# Designing a minibinder against a Schistosomatidae AD domain protein

The target is an AD domain-containing protein from Schistosomatidae, the blood fluke family, and the sequence may cover just one domain of it. The binding site combines a β-sheet with an exposed edge, a proline-rich loop and the helix that follows. Every structure and binding effect described here is computed, and none has been measured.

Target sequence: MTVDNLPEPGSTITAYCSDTFIQGDVLCVDANKKLIILQKASSIGRPDTCDLLILRADYLRDLKSIKEGSPPACPELNIEKITERIRVNERIQKEKLKFYSHDVPVDARELAEHLEMFFSVVWDKPNIIVMEHTVISPPYKEKNVSCSSDTQQAKSQTEYVQKVVSRFYQERLAENRSAN

Starting binder, 65 residues: GELEILRIDLTKEEMKKAANGPSLVAALFLKPRAAKIFEERDLPKISARREQGPDSIFIFIYIDN

Backbone model:
């Protein structure tokens, strides 16, 4: 039973996952789902971010603890409370984005509000910046979504954002058809 | 594949509690899309990013379809 040897939260481990070396601090472990979440230093170097890996324990080889953790008390999360807060925070973020978008076209404001529900969104006027590397320029249509980074991850991210933009306009058209 | 990004919002207190057991995994499964992907695909690892805000912690999960 490979799950019987799961690391302690708070420890630092090394392992190989599909022949790729990994190292990180164990944030949590779920024995039932055989999942380990590691925390790593941010690959983009920002002090307010870090990288996480969600690992299936069955794919780990040569797991070693290089720093022992101090297991803290573990009260269960209230899933219903978190779900309700997600809805409330989405509403608050929409209101906050309206305030910051005062001098932009209505279509741009509404698009940015929609994107804020799913992504980190920042205005660099006249552009909407999504997840640092995706840029949406006037007139804020699907074809105006571009990538400011050459990395494949940023390009893939930009394609996903482009789909969300396209879906936004499709849903908006359908909503207009059903109004009266 | 096609990349998806899922966002989950946690308070700092909830993040501390989640670090002690399976509760963070349960919070990740609040998005039915993430739960479906974890159940249907045999992925060895999935990348995510944590961002700290003043009142919240955001977890962005990168799903490569």
């Amino acid at each position: 039973m490979t799950v019987d040897n799961l690391p302690e939260p708070g420890s630092t481990i090394t392992a190989y996952c599909s022949d790729t070396f990994i190292q990180g601090d164990v944030l949590c472990v779920d024995a039932n789902k055989k999942l380990i979440i590691l925390q790593k230093a941010s690959s983009i170097g920002r002090p307010d971010t870090c990288d996480l890996l969600i690992l299936r324990a069955d794919y780990l080889r040569d797991l070693k603890s290089i720093k022992e953790g101090s297991p803290p008390a573990c009260p269960e999360l209230n899933i219903e409370k978190i779900t309700e807060r997600i809805r409330v925070n989405e509403r608050i973020q929409k209101e906050k984005l309206k305030f910051y978008s005062h001098d932009v076209p209505v279509d741009a404001r509404e698009l940015a509000e929609h994107l804020e529900m799913f992504f980190s969104v920042v205005w660099d006027k006249p552009n909407i910046i999504v997840m640092e590397h995706t840029v949406i320029s006037p007139p804020y249509k699907e074809k105006n979504v571009s990538c400011s980074s050459d990395t494949q991850q940023a390009k893939s991210q930009t394609e996903y954002v482009q789909k969300v933009v396209s879906r936004f306009y499709q849903e908006r058209l359908a909503e207009n058809r059903s109004a009266n | 594949g096609e990349l998806e990004i899922l966002r989950i919002d946690l308070t700092k207190e909830e993040m501390k509690k989640a670090a002690n057991g399976p509760s963070l995994v349960a919070a990740l499964f609040l998005k039915p899309r993430a739960a479906k992907i974890f159940e249907e695909r045999d992925l060895p690892k999935i990348s995510a990013r944590r961002e700290q805000g003043p009142d919240s912690i955001f977890i962005f999960i990168y799903i490569d379809n």

Each candidate is made from the baseline, the best design so far, and compared with it. All substitutions are in the binder.

## The first helix and the paired strands

What happens with E to I at position 14 together with N to G at position 20? E14, in the first helix, rests on target I82 and forms a salt bridge with R85, while loop residue N20 touches target P72 and C74. The candidate is predicted to bind worse and is set aside. The model cannot place it confidently. Losing the charge pair or loosening the loop could each be responsible.

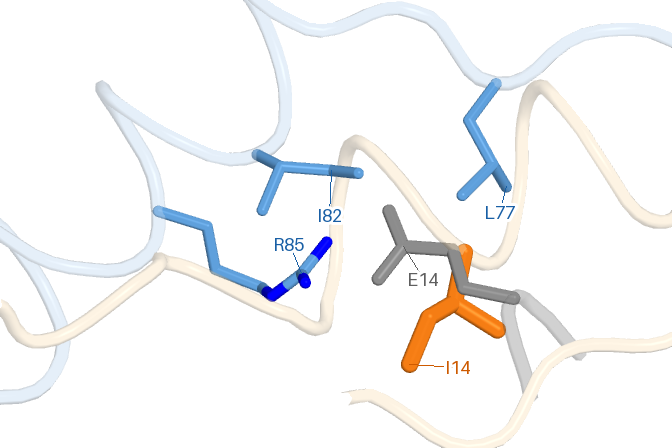
E to I at position 14 near target L77, I82 and R85, with the old side chain gray, the new one orange and target residues blue. Only one of the repeated predictions is pictured each time, with dashes for its possible hydrogen bonds; some don't hold up in repeat predictions, and the text doesn't count them.

How does R to M at position 50 fare? R50 lies in the second strand, which pairs with the target's sheet edge. It hydrogen-bonds to target Q39, makes a backbone bond with C50 and packs against C50 and L52. Predicted affinity is higher, and this becomes the baseline. Methionine gives up the Q39 bond but keeps the rest, suggesting that this largely nonpolar spot prefers an uncharged chain.

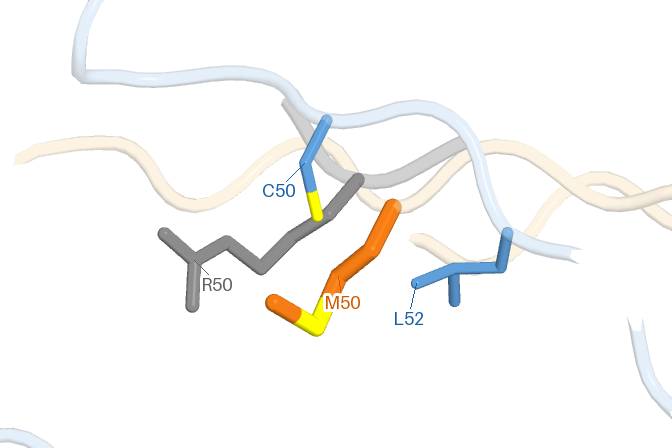
R to M at position 50, beside target C50 and L52.

What of R to Q at position 7, where the first strand's arginine lies against target F118? The substitution is expected to hurt and is dropped. Glutamine finds no steady partner, and binder I5 and R41 lose contact with target Y160 and R56. Despite gains along the first helix, the shorter side chain may anchor this pose less well.

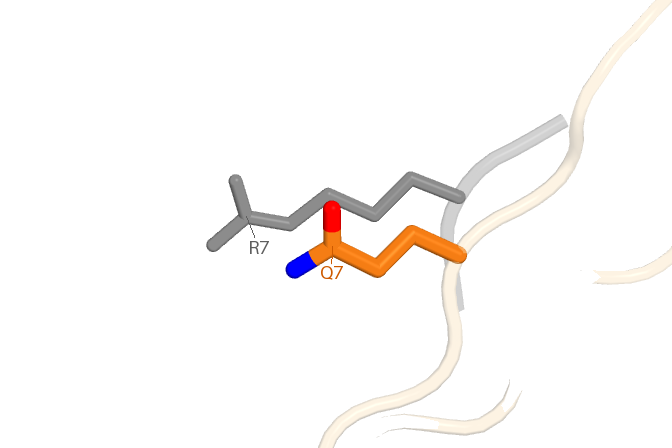
R to Q at position 7, with no target residue near enough to be drawn.

Does E to F at position 51 change anything? This second-strand glutamate touches target T49 and sits near the like-charged E132. The swap is predicted to be harmless but no improvement, so E51 stays. Phenylalanine still touches T49. Relief from repulsion and a new salt bridge from binder R49 to target D51 may be offset by binder I5 leaving target Y160.

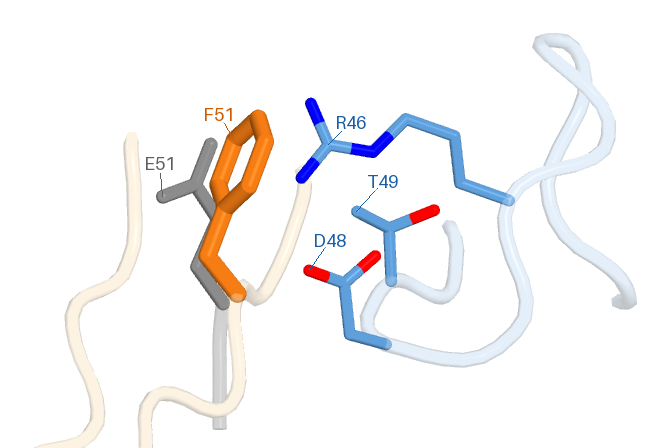
E to F at position 51, with target R46, D48 and T49.

Staying on that strand, what about R to Q at position 49? The arginine only grazes target C50, D51, M131, E132 and Q157. This candidate is less likely to bind, by the model, and is not kept. Glutamine's contacts are just as faint. With acidic D51 and E132 nearby, the positive charge probably contributes even without close packing.

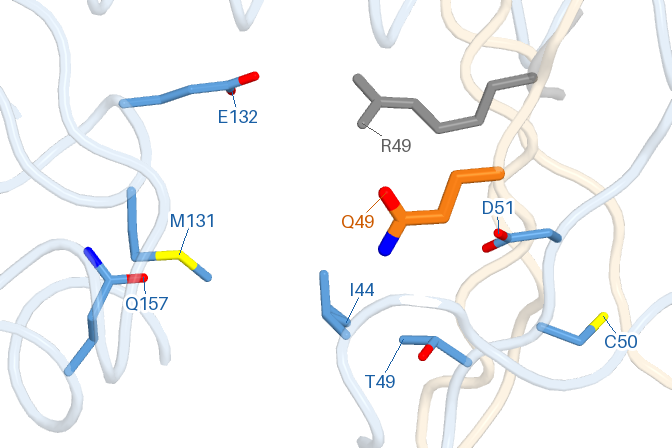
Position 49, R to Q, among target I44, T49, C50, D51, M131, E132 and Q157.

How about A to N at position 48, whose backbone hydrogen-bonds to that of target L52? Predicted affinity is far lower, and alanine remains. No reliable pose emerges. A larger, polar side chain may not fit in the middle of the paired strand, and asparagine is also a poor strand former.

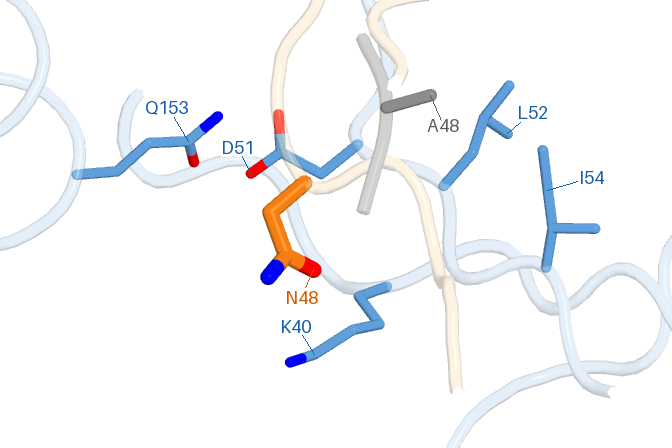
A to N at position 48, with target K40, D51, L52, I54 and Q153.

## The ends of the second strand

What follows from D to S at position 42? In the loop leading into the strand, D42 both hydrogen-bonds to and leans on target Y59. The substitution is predicted to be harmful and is discarded. Serine still touches Y59, but the hydrogen bond now involves backbone, and binder R41 loses its bond to target R56. Aspartate's charge may suit the neighborhood of that arginine.

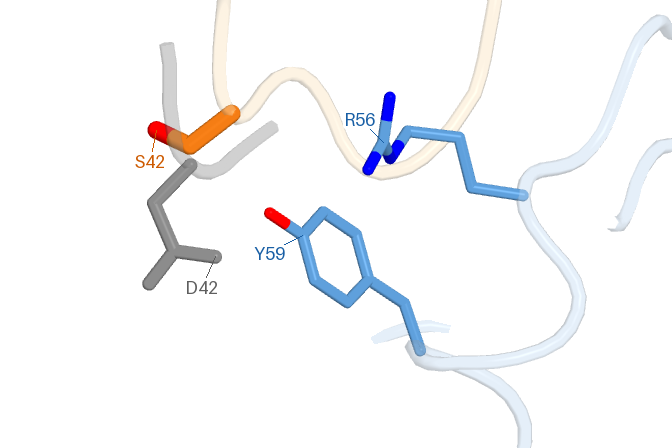
D to S at position 42, next to target R56 and Y59.

At the strand's other end, what does Q to V at position 52 do? Q52 holds target D48 through a backbone hydrogen bond. The candidate is predicted to bind better and takes over as the baseline. Valine keeps that bond and adds packing against target P75, while binder S23 and V25 pick up target C28 and L35. A β-branched, nonpolar residue plausibly suits both the strand and the proline.

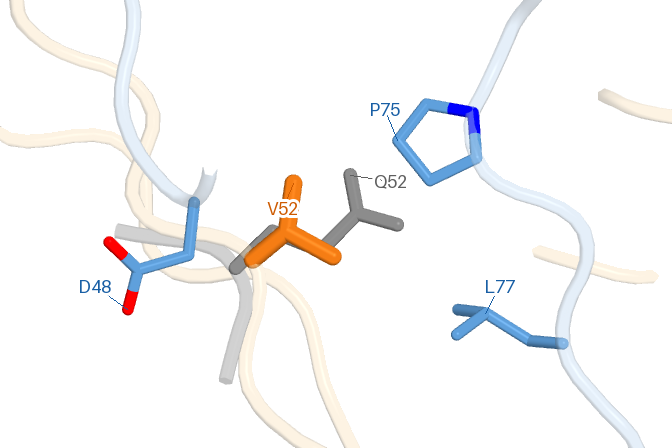
Q to V at position 52, with target D48, P75 and L77.

## The helices and their flanks

What comes of F to Q at position 29, where the second helix sets a ring against target K33 and L35? It is expected to hurt, so phenylalanine stays. Glutamine reaches K33 but not L35, and the lost hydrophobic contact is the likely cost.

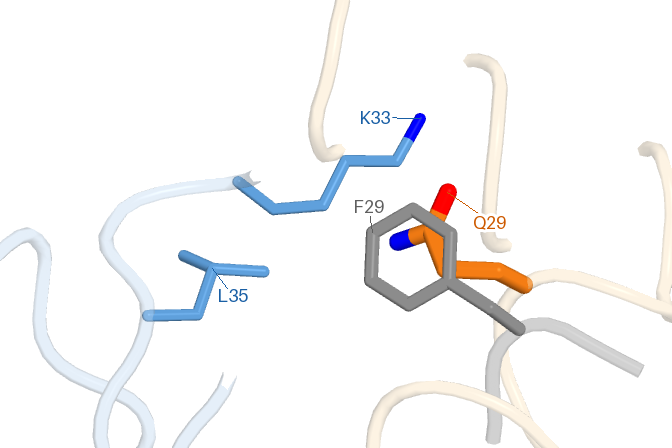
F to Q at position 29, beside target K33 and L35.

And F to W at that same position, combined with M to N at position 50? M50 currently packs on target C50 and L52 and supports the strand pairing. The pair is predicted to bind far worse and is abandoned. There is no trustworthy pose to inspect. Tryptophan may crowd the helix face, or asparagine may weaken the strand, but this candidate cannot separate the two.

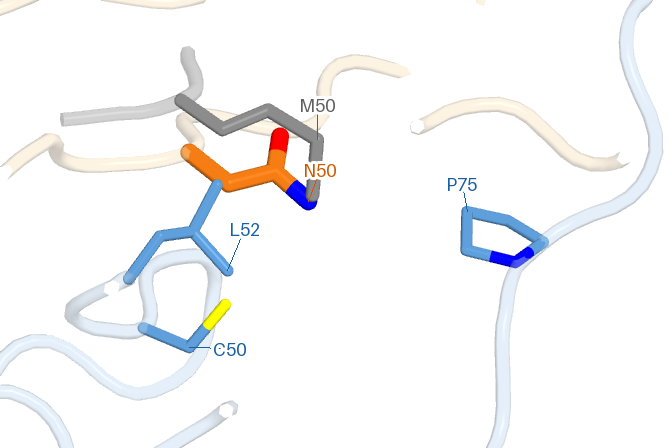
M to N at position 50, with target C50, L52 and P75.

Near the binder's N-terminus, what is the effect of E to S at position 2? The glutamate forms a salt bridge with target K163. Predicted affinity is about the same, and the baseline stands. Serine hardly reaches K163, which suggests that this peripheral charge pair is worth little.

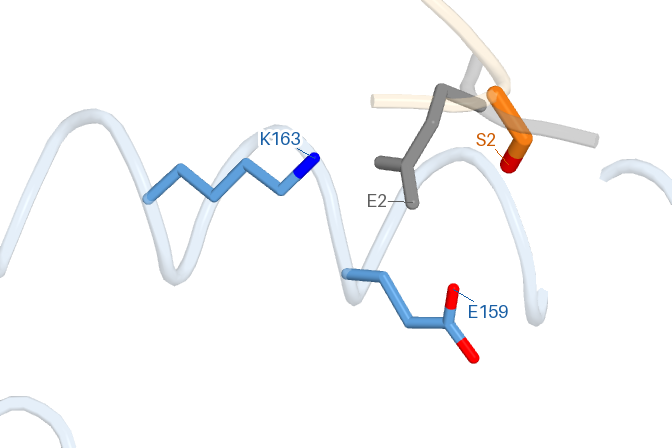
E to S at position 2, near target E159 and K163.

What about M to L at position 15, a first-helix residue resting on target L77? The change is predicted to be harmless, with no gain to carry forward. Leucine touches L77 too, so either nonpolar chain seems adequate.

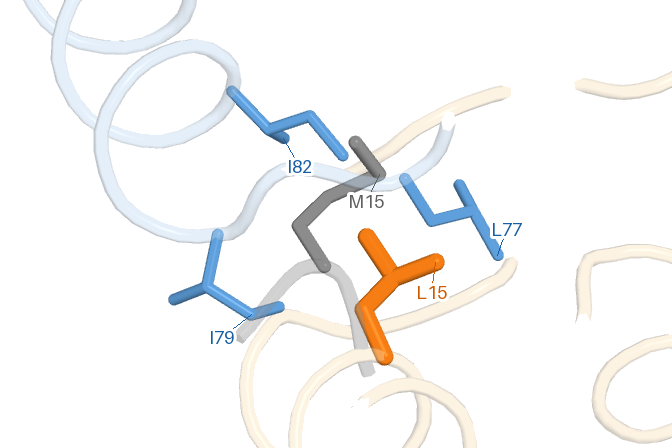
M to L at position 15, with target L77, I79 and I82.

How does the second helix take L to F at position 28? The leucine lightly brushes target I37 and I54. By the model, the candidate is less likely to bind, and leucine is retained. The ring brushes only I54, while binder M15 and S23 lose target L77 and C28. The extra bulk may nudge the helices out of place.

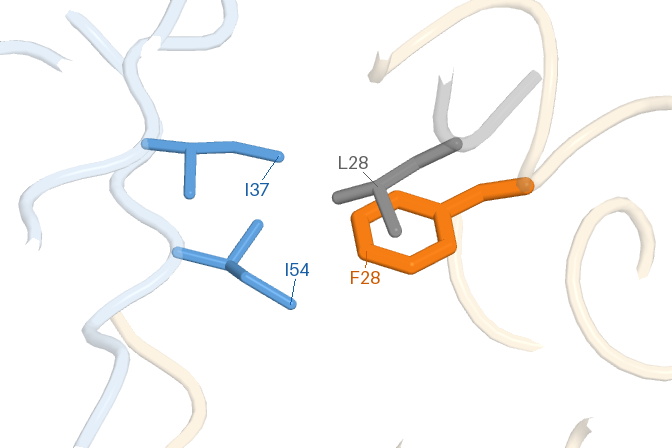
L to F at position 28, beside target I37 and I54.

Just before the second strand, what does P to F at position 44 bring? Proline lies against target Y59 and shares a backbone hydrogen bond with R56. Predicted affinity falls a long way, so the substitution is dropped. Phenylalanine keeps both contacts and adds target C17 and S18, though binder M15 leaves target L77. These contacts do not explain so large a loss; perhaps proline's rigidity shapes the entry into the strand.

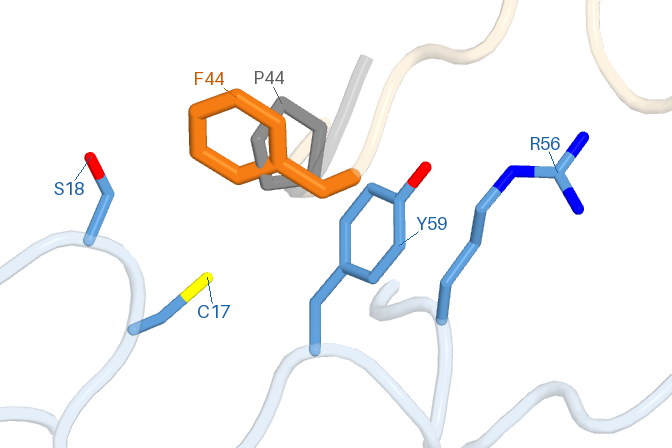
P to F at position 44, among target C17, S18, R56 and Y59.

What happens with K to F at position 12, where the first helix hydrogen-bonds to target T83? The candidate is predicted to bind about as well, and K12 stays. The ring packs against target I79 and I82 instead, apparently an even trade of a polar contact for nonpolar ones.

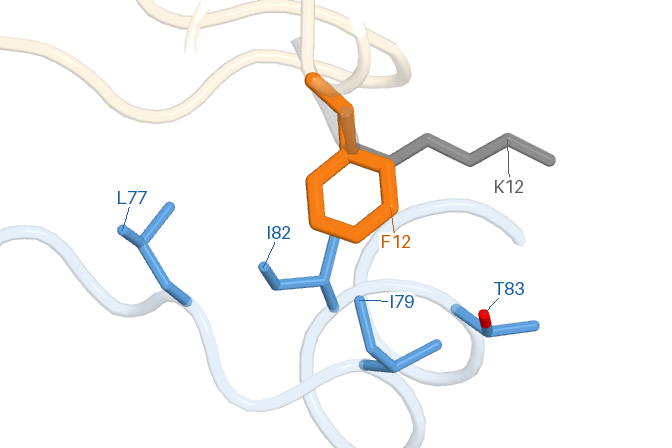
K to F at position 12, with target L77, I79, I82 and T83.

## The second helix and its surroundings

Suppose R to Q at position 7 returns, now with L to V at position 24? In this baseline, R7 bonds to the backbone of target E116 and touches F118, while L24 in the second helix packs on target I37. Together they are expected to help, and both enter the baseline.

The binder shifts its pose. V24 meets target P75, Q7 skims target I86 and Q93, and the first strand loses contacts with target F119, S156 and Y160. Meanwhile binder K31 gains target D30, and binder F38 packs on target L35 and R56. The new seating may explain the improvement. Q7 alone was predicted to hurt an earlier baseline, but V24 is never tried alone, so neither can take the credit.

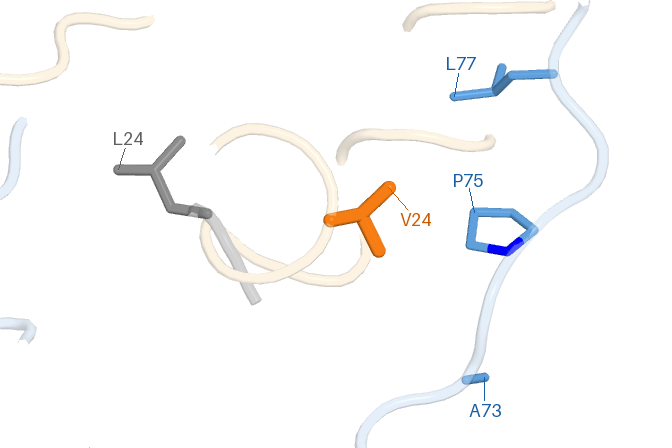
L to V at position 24, with target A73, P75 and L77.

What do we get from S to P at position 23 with Y to K at position 62? S23, early in the second helix, touches target L27, and Y62 in the third strand has no lasting target contact. The candidate is far less likely to bind, by the model, and is set aside. Its placement is uncertain. Proline could distort the helix or lysine could unsettle the binder's own sheet, and either might suffice.

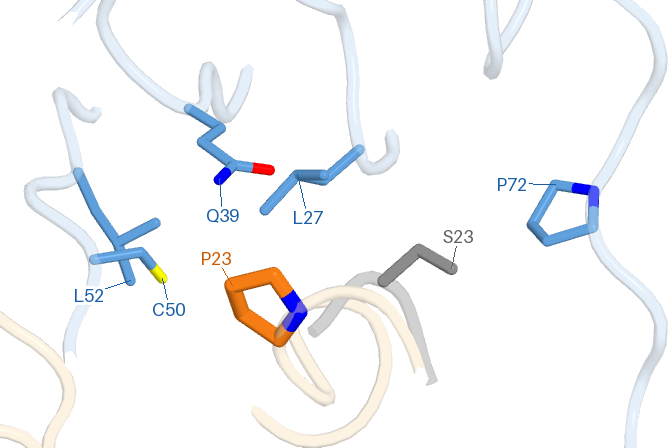
S to P at position 23, near target L27, Q39, C50, L52 and P72.

What about K to M at position 31, where the second helix now meets target D30 and I37? The substitution is predicted to be helpful and is kept. Methionine retains those neighbors and adds target C28, V29 and L35. Despite the acidic D30, the patch is mostly hydrophobic, so a flexible, uncharged chain probably settles in more easily.

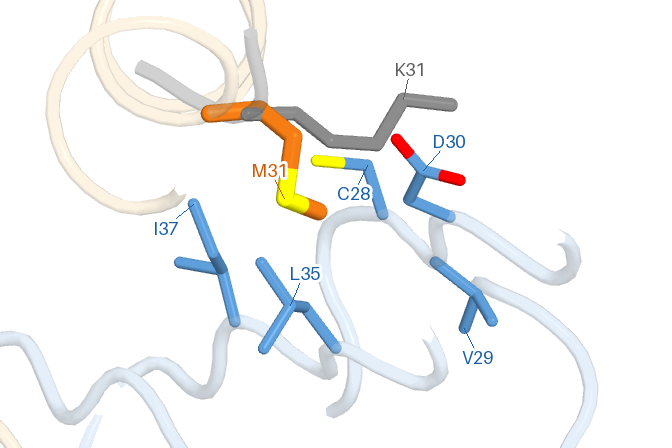
K to M at position 31, against target C28, V29, D30, L35 and I37.

## What the target wants

The best design carries Q7, V24, M31, M50 and V52. It is predicted to bind far better than the starting binder, with a confidently modelled interface.

Final sequence: GELEILQIDLTKEEMKKAANGPSVVAALFLMPRAAKIFEERDLPKISARMEVGPDSIFIFIYIDN

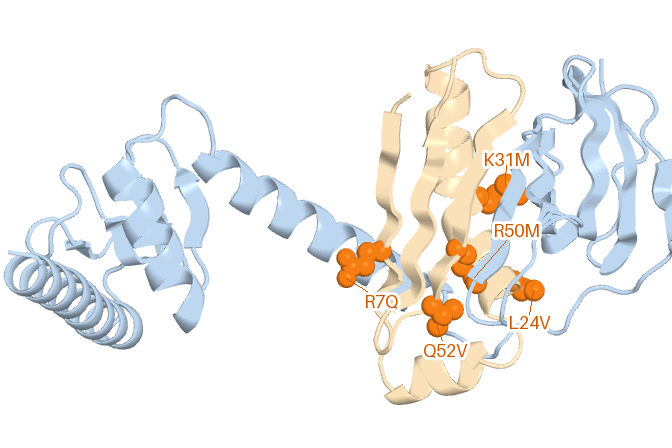
The final complex, with the target pale blue, the binder pale orange and side chains that differ from the start as orange spheres.

The predictions favor a strand paired along the target's sheet edge, with binder positions 44, 46, 48, 50 and 52 making backbone bonds to target R56, I54, L52, C50 and D48. They favor proline at 44, a small residue at 48, methionine at 50 and valine at 52.

The second helix supplies a nonpolar face. Binder V24 and V25 meet the target's P72 to L77 loop, F29 now lies on target I79, I82 and I86, and L30, M31 and F38 cover the patch around target L35, I37 and I54. Complementary charges border it: binder E14, D42 and R49 pair with target R85, R56 and D51.

The predictions argue against asparagine at 48, aromatic rings at 28 or 44, glutamine at 29, and removing the charge at 42 or 49. Positions 2, 12, 15 and 51 tolerate the substitutions tried. All of these tests precede the pose shift, and as position 7 suggests, a substitution's predicted value can depend on the rest of the design.